# A nanobody against an SCP2 domain, one side chain at a time

Let's begin with a tryptophan. It sat on a helix of our target, an SCP2 domain-containing protein from Actinomycetota, in a site that also held phenylalanines, a methionine and an arginine.

The target sequence: MMSVQYRVVFKKNDEAIEGPDDADVVIRIDAKNATMNPTTAFMAGKLKAEGNTRSLFEALWSGEAEKVISQLASRP

The starting binder, a 116-residue nanobody: EVQLVESGGGLVQPGRSLTLSCAASGFTIRDYVMGWYRQAPGKQRELVAAIYDDGAYYADSVKGRFTISRDNAKNSIYLQMNSLRPEDTALYYCAAKDLVTQYSYWGQGTQVTVSS

Here is the predicted structure of the unmutated complex.
């Protein structure tokens, strides 16, 4: 099972984070772009990924990335 | 010398089908995220479909009607467009994104016009 960490960046030193620190891939996106479809955001260079490429595309195409990023961007 | 050459565009009636092809040279498509974009007059360019490894993405507006595929032996990707609608009228571009450099290559586009 591959693991993913998501980071939605609101401003410098202000991120909402989901997932383990030792994840196979870390996906980062600015909050202003968090309403974009994550695959579209990735293709446009707005969503960044560091780590395992297969894990990235599994997260994008399964719908997991969209769900988690939306939840993180909606922080209380 | 990287090249992407689209073909298969044309004028068709609503409800009909077209298949677009994109032949790539100067790189191996297996190592890239390959995609189809479209742009209608006065609108922003939009990602229609993308393919990498064994999975694909589709925009909501085309799900169930369009299918992206690739043939690594021919270094080509295709877009099967079924149940075409007037709002599918656009210039369709093939694109390749290098996962290492993040640079994108673009074709010149092929026109698809759906009209009575």

Every structure here came from a model, and every effect on binding was computed rather than measured. Residues are numbered sequentially along each chain, not by an antibody scheme. In each round, a script made substitutions in the best design so far, which I'll call the baseline.

## CDR2 and the edge of CDR3

Carrying Tyr57→Leu, the binder was predicted to attach far less firmly. This CDR2 tyrosine had rested against the target's Asn37, Thr39 and Trp61, and with leucine the model found no reliable placement for the binder. A broad aromatic ring probably covered that surface in a way leucine could not. The starting design remained the baseline.

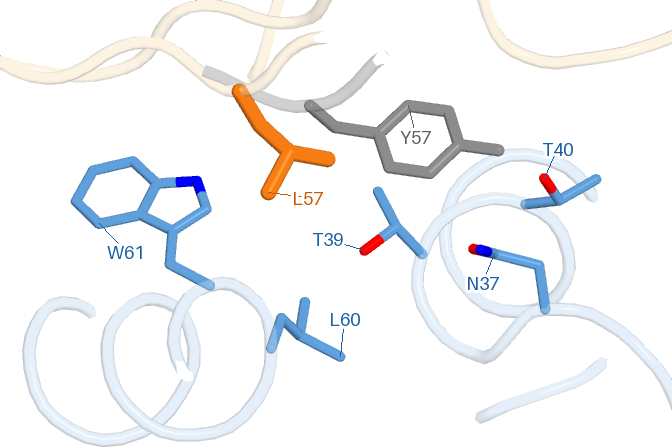
Tyr57→Leu, with the old side chain in gray, the new one in orange, and target residues including Asn37, Thr39 and Trp61 in blue. Throughout, dashed lines are the polar contacts of just the one model drawn; the text follows the consensus of the predictions, so the two can differ.

With Ala56→Tyr installed next door, the design was expected to be an inferior binder. Alanine had only grazed the target's Trp61, and the variant gave no trustworthy complex. Perhaps there was little room for a ring. Alanine stayed.

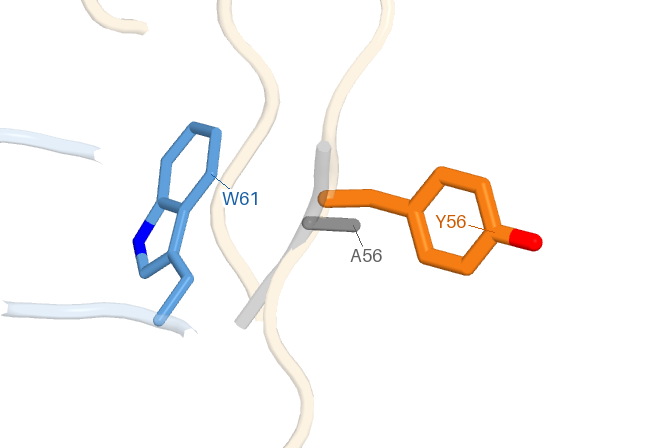
Ala56→Tyr beside the target's Trp61.

For Ala56→Val, predicted affinity was compromised. Valine is much smaller than tyrosine, yet alanine's light touch on target Trp61 again gave way to an uncertain complex. Even modest bulk seemed unwelcome, and the baseline stood.

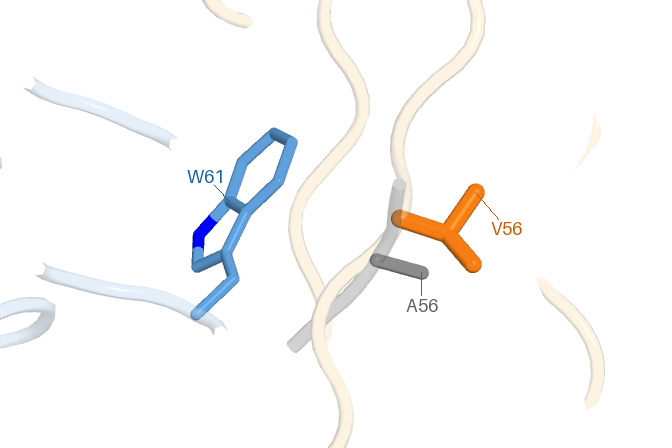
Ala56→Val, shown with target Trp61.

Here was the takeaway for Gln102→Tyr, in CDR3: modelled binding held steady. Glutamine had brushed the target's Phe42, whereas tyrosine lay against target Phe42 and Lys48 and hydrogen-bonded to the backbone of target Ala49. The binder's Lys97 also gained a hydrogen bond to the target backbone at Met43. The contacts did not explain why all this brought no advantage, and the substitution was not kept.

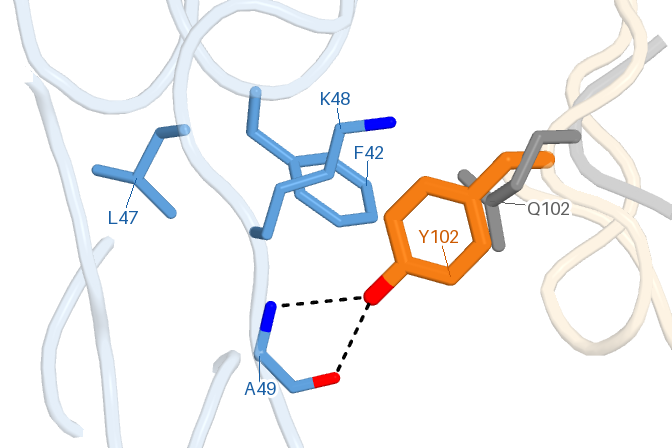
Gln102→Tyr near the target's Phe42, Lys48 and Ala49.

The Ala56→Ile variant showed weaker computed binding than the baseline. Where alanine had skimmed target Trp61, isoleucine left the binder without a dependable pose. With tyrosine and valine faring similarly, I would infer a limit on size at this CDR2 position. Alanine was retained.

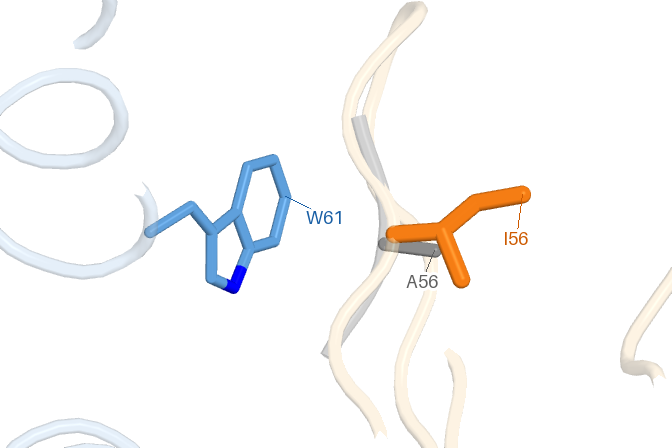
Ala56→Ile next to target Trp61.

## Around the target's phenylalanines and arginine

Carrying Tyr52→Leu + Lys97→Glu, the binder was predicted to hold the target far less firmly. In CDR2, Tyr52 had contacted target Thr53, Phe57 and Trp61, while in CDR3, Lys97 had lain along target Phe42 and Met43. No convincing complex emerged afterwards. The lost ring, the reversed charge or both could have been responsible, and the pair was dropped.

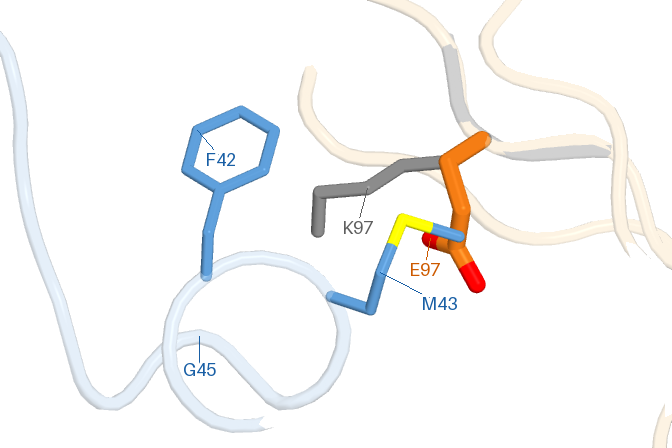
Lys97→Glu, with the variant laid onto the earlier design's pose, beside target Phe42, Met43 and Gly45.

With Asp53→Glu installed in CDR2, the design was modelled as an equivalent binder. Both acids formed a salt bridge with the target's Arg54, whose long, flexible side chain could presumably accommodate either length. The baseline kept its aspartate.

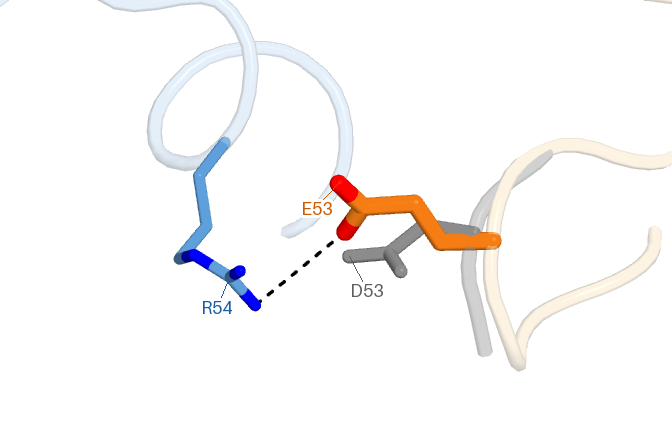
Asp53→Glu and the target's Arg54.

For Asp53→Gly + Leu99→Ile, expected affinity was essentially unaltered. Glycine gave up the salt bridge to target Arg54 and made no lasting contact. In CDR3, leucine had touched target Phe42 and Phe57, and isoleucine touched target Thr53 and Phe57. The bridge may have been dispensable and the hydrophobic swap tolerated, although opposing effects could have cancelled. Neither substitution went forward.

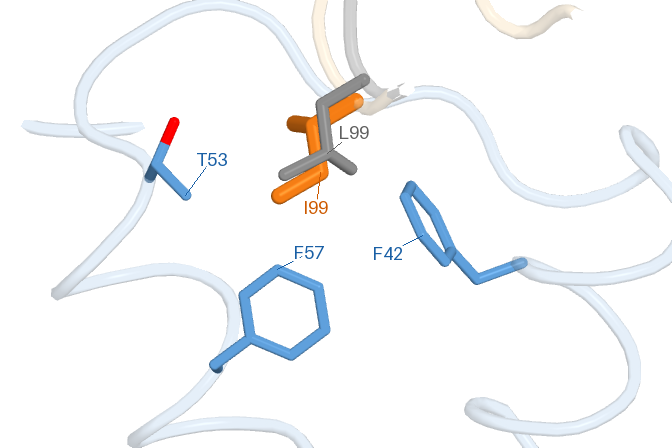
Leu99→Ile among target Phe42, Thr53 and Phe57.

The takeaway for Lys97→Tyr was that predicted binding deteriorated. Like lysine, tyrosine leaned on the target's Phe42 and Met43. The binder's Tyr37 and Leu47 picked up contacts with target Met43 and Thr40, respectively, and its Tyr57 gained a hydrogen bond to target Asn37. But its Leu99 lost touch with target Phe42, so the ring may have disturbed the fit of CDR3. Lysine stayed.

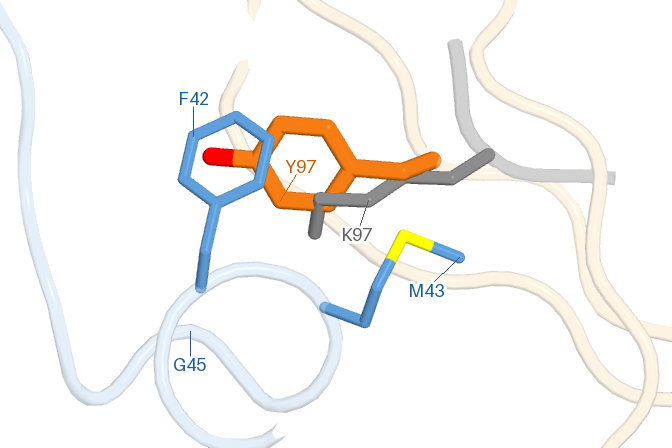
Lys97→Tyr with the target's Phe42, Met43 and Gly45.

The Gly55→Tyr + Tyr57→Trp variant showed computed binding on par with the baseline. In CDR2, glycine had scarcely reached target Trp61. The new tyrosine spread over the target's Arg54, Phe57, Glu58 and Trp61, hydrogen-bonding to the arginine and glutamate. Tryptophan preserved the contacts of binder position 57 and added a hydrogen bond to target Thr39. The richer interface did not account for the tie, and the pair was set aside.

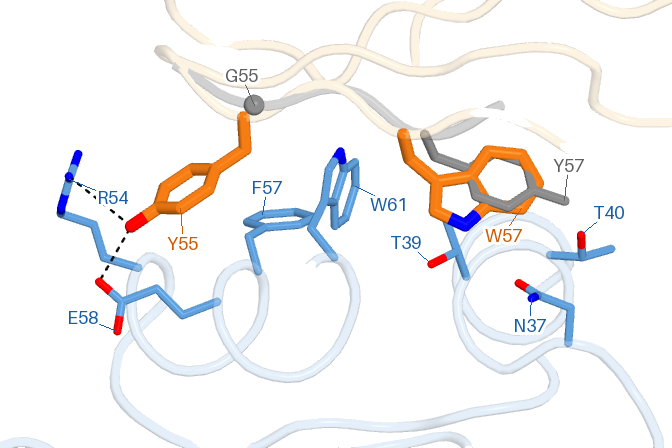
Gly55→Tyr + Tyr57→Trp, with target residues including Thr39, Arg54, Glu58 and Trp61.

Carrying Tyr52→Arg, the binder was expected to attach less firmly. Tyrosine had nestled among target Thr53, Phe57 and Trp61, but the arginine variant could not be positioned with confidence. Replacing a ring with a flexible, charged chain probably suited this largely nonpolar patch poorly. The baseline was unchanged.

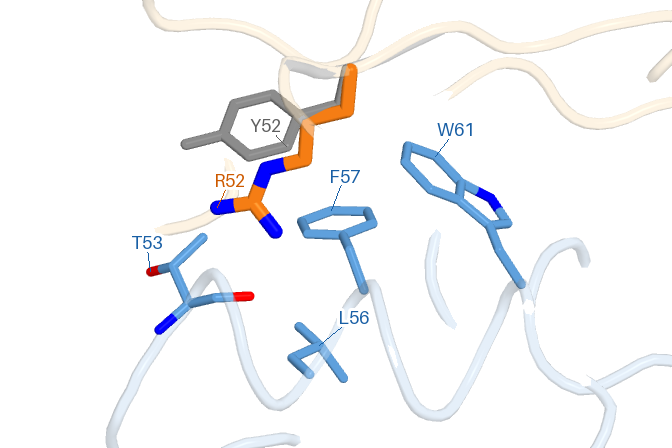
Tyr52→Arg, laid onto the earlier design's pose, near target Thr53, Phe57 and Trp61.

With Leu99→Asp installed, the design was predicted to be a far inferior binder. Leucine had spanned the target's Phe42 and Phe57, and aspartate yielded no credible arrangement. Stripping water from a carboxylate to set it against phenyl rings is costly, which would explain why isoleucine had seemed acceptable here while aspartate was not. Leucine remained.

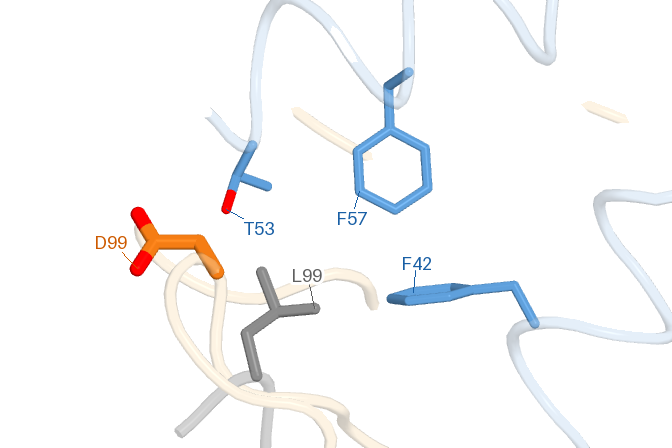
Leu99→Asp beside target Phe42, Thr53 and Phe57.

## The Trp61 helix and the Met43 patch

For Gly55→Leu, predicted affinity improved, and this variant became the baseline. In place of glycine's glancing contact with target Trp61, leucine covered the target's Arg54, Phe57, Glu58 and Trp61. The binder's Val33 and Ala50 also reached that tryptophan, and its Lys97 hydrogen-bonded to the backbone of target Phe42, although its Tyr57 let go of target Asn37 and Thr39.

Leucine plausibly filled space over the rings and the nonpolar stems of the charged residues. Tyrosine had reached the same residues without a net gain, but it had a different shape and came with a second substitution.

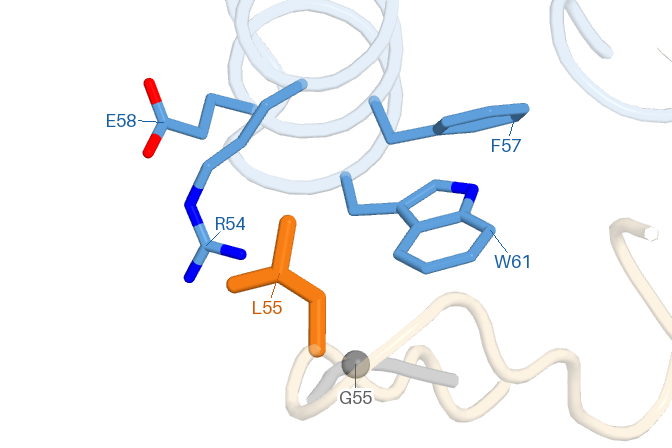
Gly55→Leu against the target's Arg54, Phe57, Glu58 and Trp61.

Here was the takeaway for Lys97→Pro + Ser104→Arg, both in CDR3: modelled binding deteriorated. Proline still touched target Met43 but lost lysine's packing and backbone hydrogen bond with target Phe42. Arginine kept serine's hydrogen bond to the backbone of target Met43 and added packing there, while binder Tyr57 regained target Thr39. I would suspect the loss of lysine, though this round could not separate the two. Neither was kept.

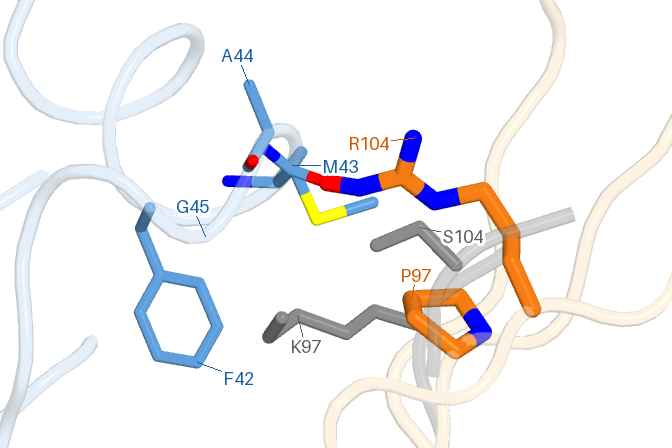
Lys97→Pro + Ser104→Arg alongside target Phe42, Met43, Ala44 and Gly45.

The Tyr57→Ile variant showed weaker predicted binding than the baseline. Tyrosine had been resting on target Trp61, and isoleucine reached target Phe57 and Leu60 as well. The backbone of binder Ala56 gained a hydrogen bond to target Trp61, and binder Leu99 met target Thr53. However, the binder's Val33, Ala50 and Tyr52 all lost the tryptophan. As with leucine earlier, an aliphatic chain seemed a poor stand-in for the ring, and tyrosine stayed.

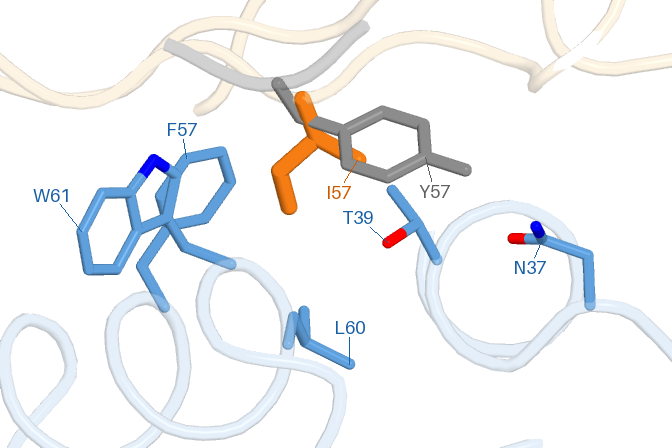
Tyr57→Ile with target residues including Phe57, Leu60 and Trp61.

Carrying Leu55→Met + Ala56→Ser, the binder was predicted to attach more firmly, and both substitutions entered the baseline. Methionine lay on target Arg54, Phe57, Glu58 and Trp61, just as leucine had, and serine, like alanine, only grazed the tryptophan. The contacts therefore left the gain unexplained. Flexible methionine may have fitted more closely, or small, polar serine may have suited the loop, but neither was tested alone.

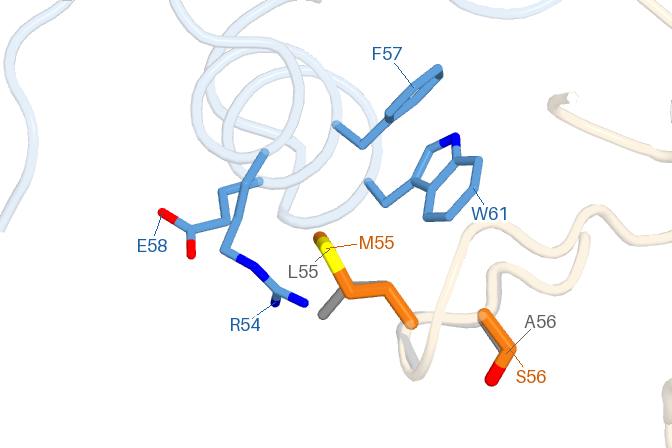
Leu55→Met + Ala56→Ser near target Arg54, Phe57, Glu58 and Trp61.

## Beside the target's Met43 and Arg54

With Ser104→Leu installed, the design was modelled as a superior binder and became the baseline. Serine's hydrogen bond to the backbone of target Met43 gave way to packing against that residue, and binder Lys97 gained a bond to the same backbone. Binder Tyr57 recovered target Thr39, while binder Tyr37 lost its hydrogen bond and packing with target Thr40. Leucine probably offered the methionine a hydrophobic partner while lysine satisfied its backbone.

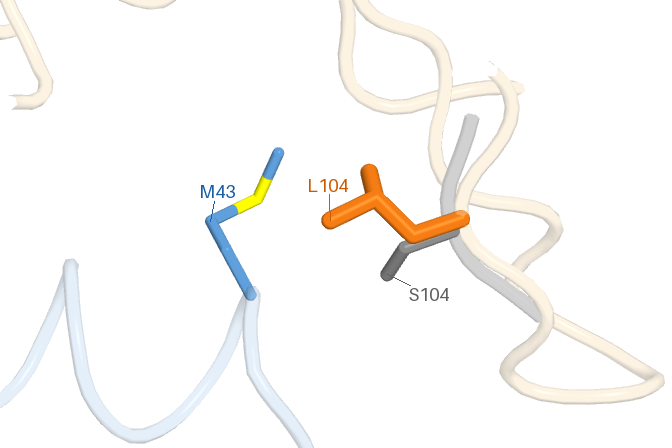
Ser104→Leu beside the target's Met43.

For Leu104→Asn, computed affinity was compromised. Asparagine traded leucine's packing on target Met43 for a backbone hydrogen bond like serine's, and binder Lys97 lost its bond to the backbone of target Phe42. This again suggested that nonpolar contact was worth more here than a hydrogen bond. Leucine was retained.

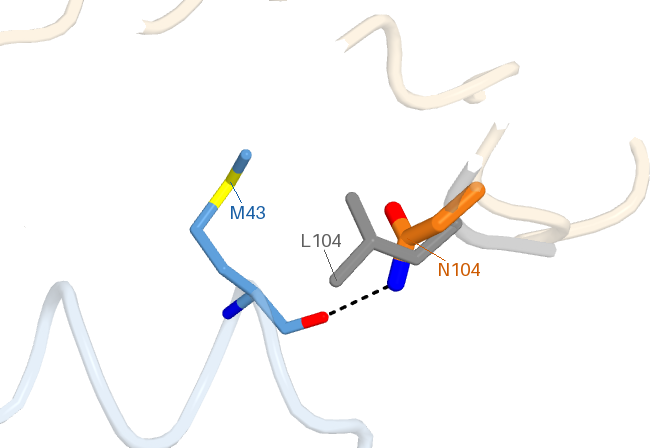
Leu104→Asn next to target Met43.

The takeaway for Asp54→Glu, in CDR2, was that predicted binding held steady. Either acid formed a salt bridge with the target's Arg54, so, as at binder position 53, the extra length appeared to matter little. Aspartate stayed.

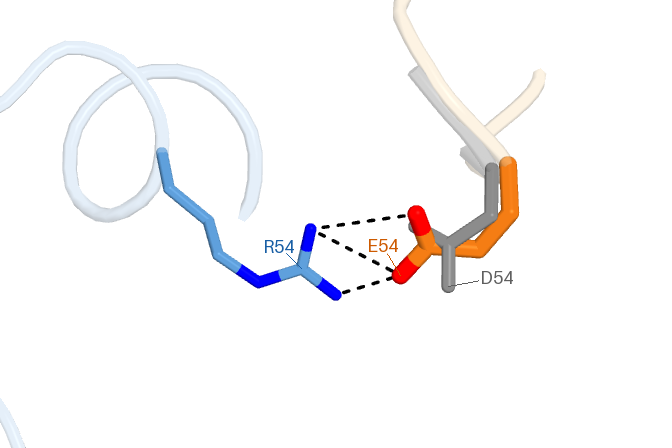
Asp54→Glu with the target's Arg54.

## The whole interface

The best design overall carried Gly55→Met + Ala56→Ser + Ser104→Leu. It was predicted to bind far better than the starting design, and its interface was modelled with confidence.

Its sequence: EVQLVESGGGLVQPGRSLTLSCAASGFTIRDYVMGWYRQAPGKQRELVAAIYDDMSYYADSVKGRFTISRDNAKNSIYLQMNSLRPEDTALYYCAAKDLVTQYLYWGQGTQVTVSS

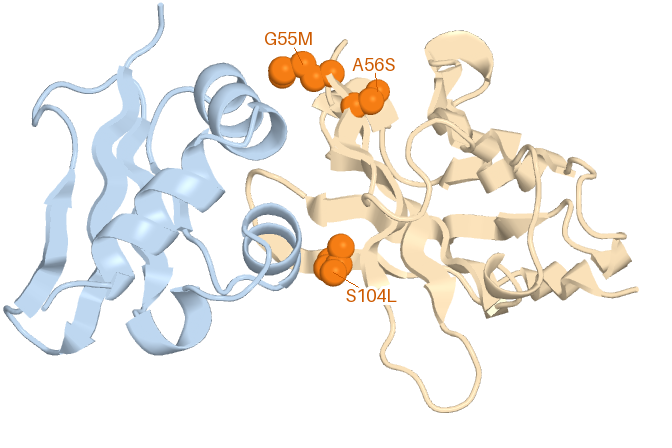
The whole final complex, with the target in pale blue, the binder in pale orange, and side chains that differ from the start as orange spheres.

So what did this target want from a binder? Around its Phe57 and Trp61, the predictions favored aromatic rings at binder positions 52 and 57, a hydrophobic chain such as methionine or leucine at 55, and a small residue at 56. Around its Phe42 and Met43, they favored leucines at binder positions 99 and 104, together with Lys97, whose stem could pack while its tip hydrogen-bonded to the target backbone. Acids at binder positions 53 and 54 paired with target Arg54 at either length, though the one at 53 may have been optional.

On the binder, the predictions argued against bulk at 56, aliphatic replacements at 57, arginine at 52, an acid at 99, a small polar residue at 104, and giving up the lysine at 97. Extra contacts alone were an unreliable guide. What they favored was close nonpolar cover for the target's rings and methionine, with the neighboring backbone hydrogen bonds preserved.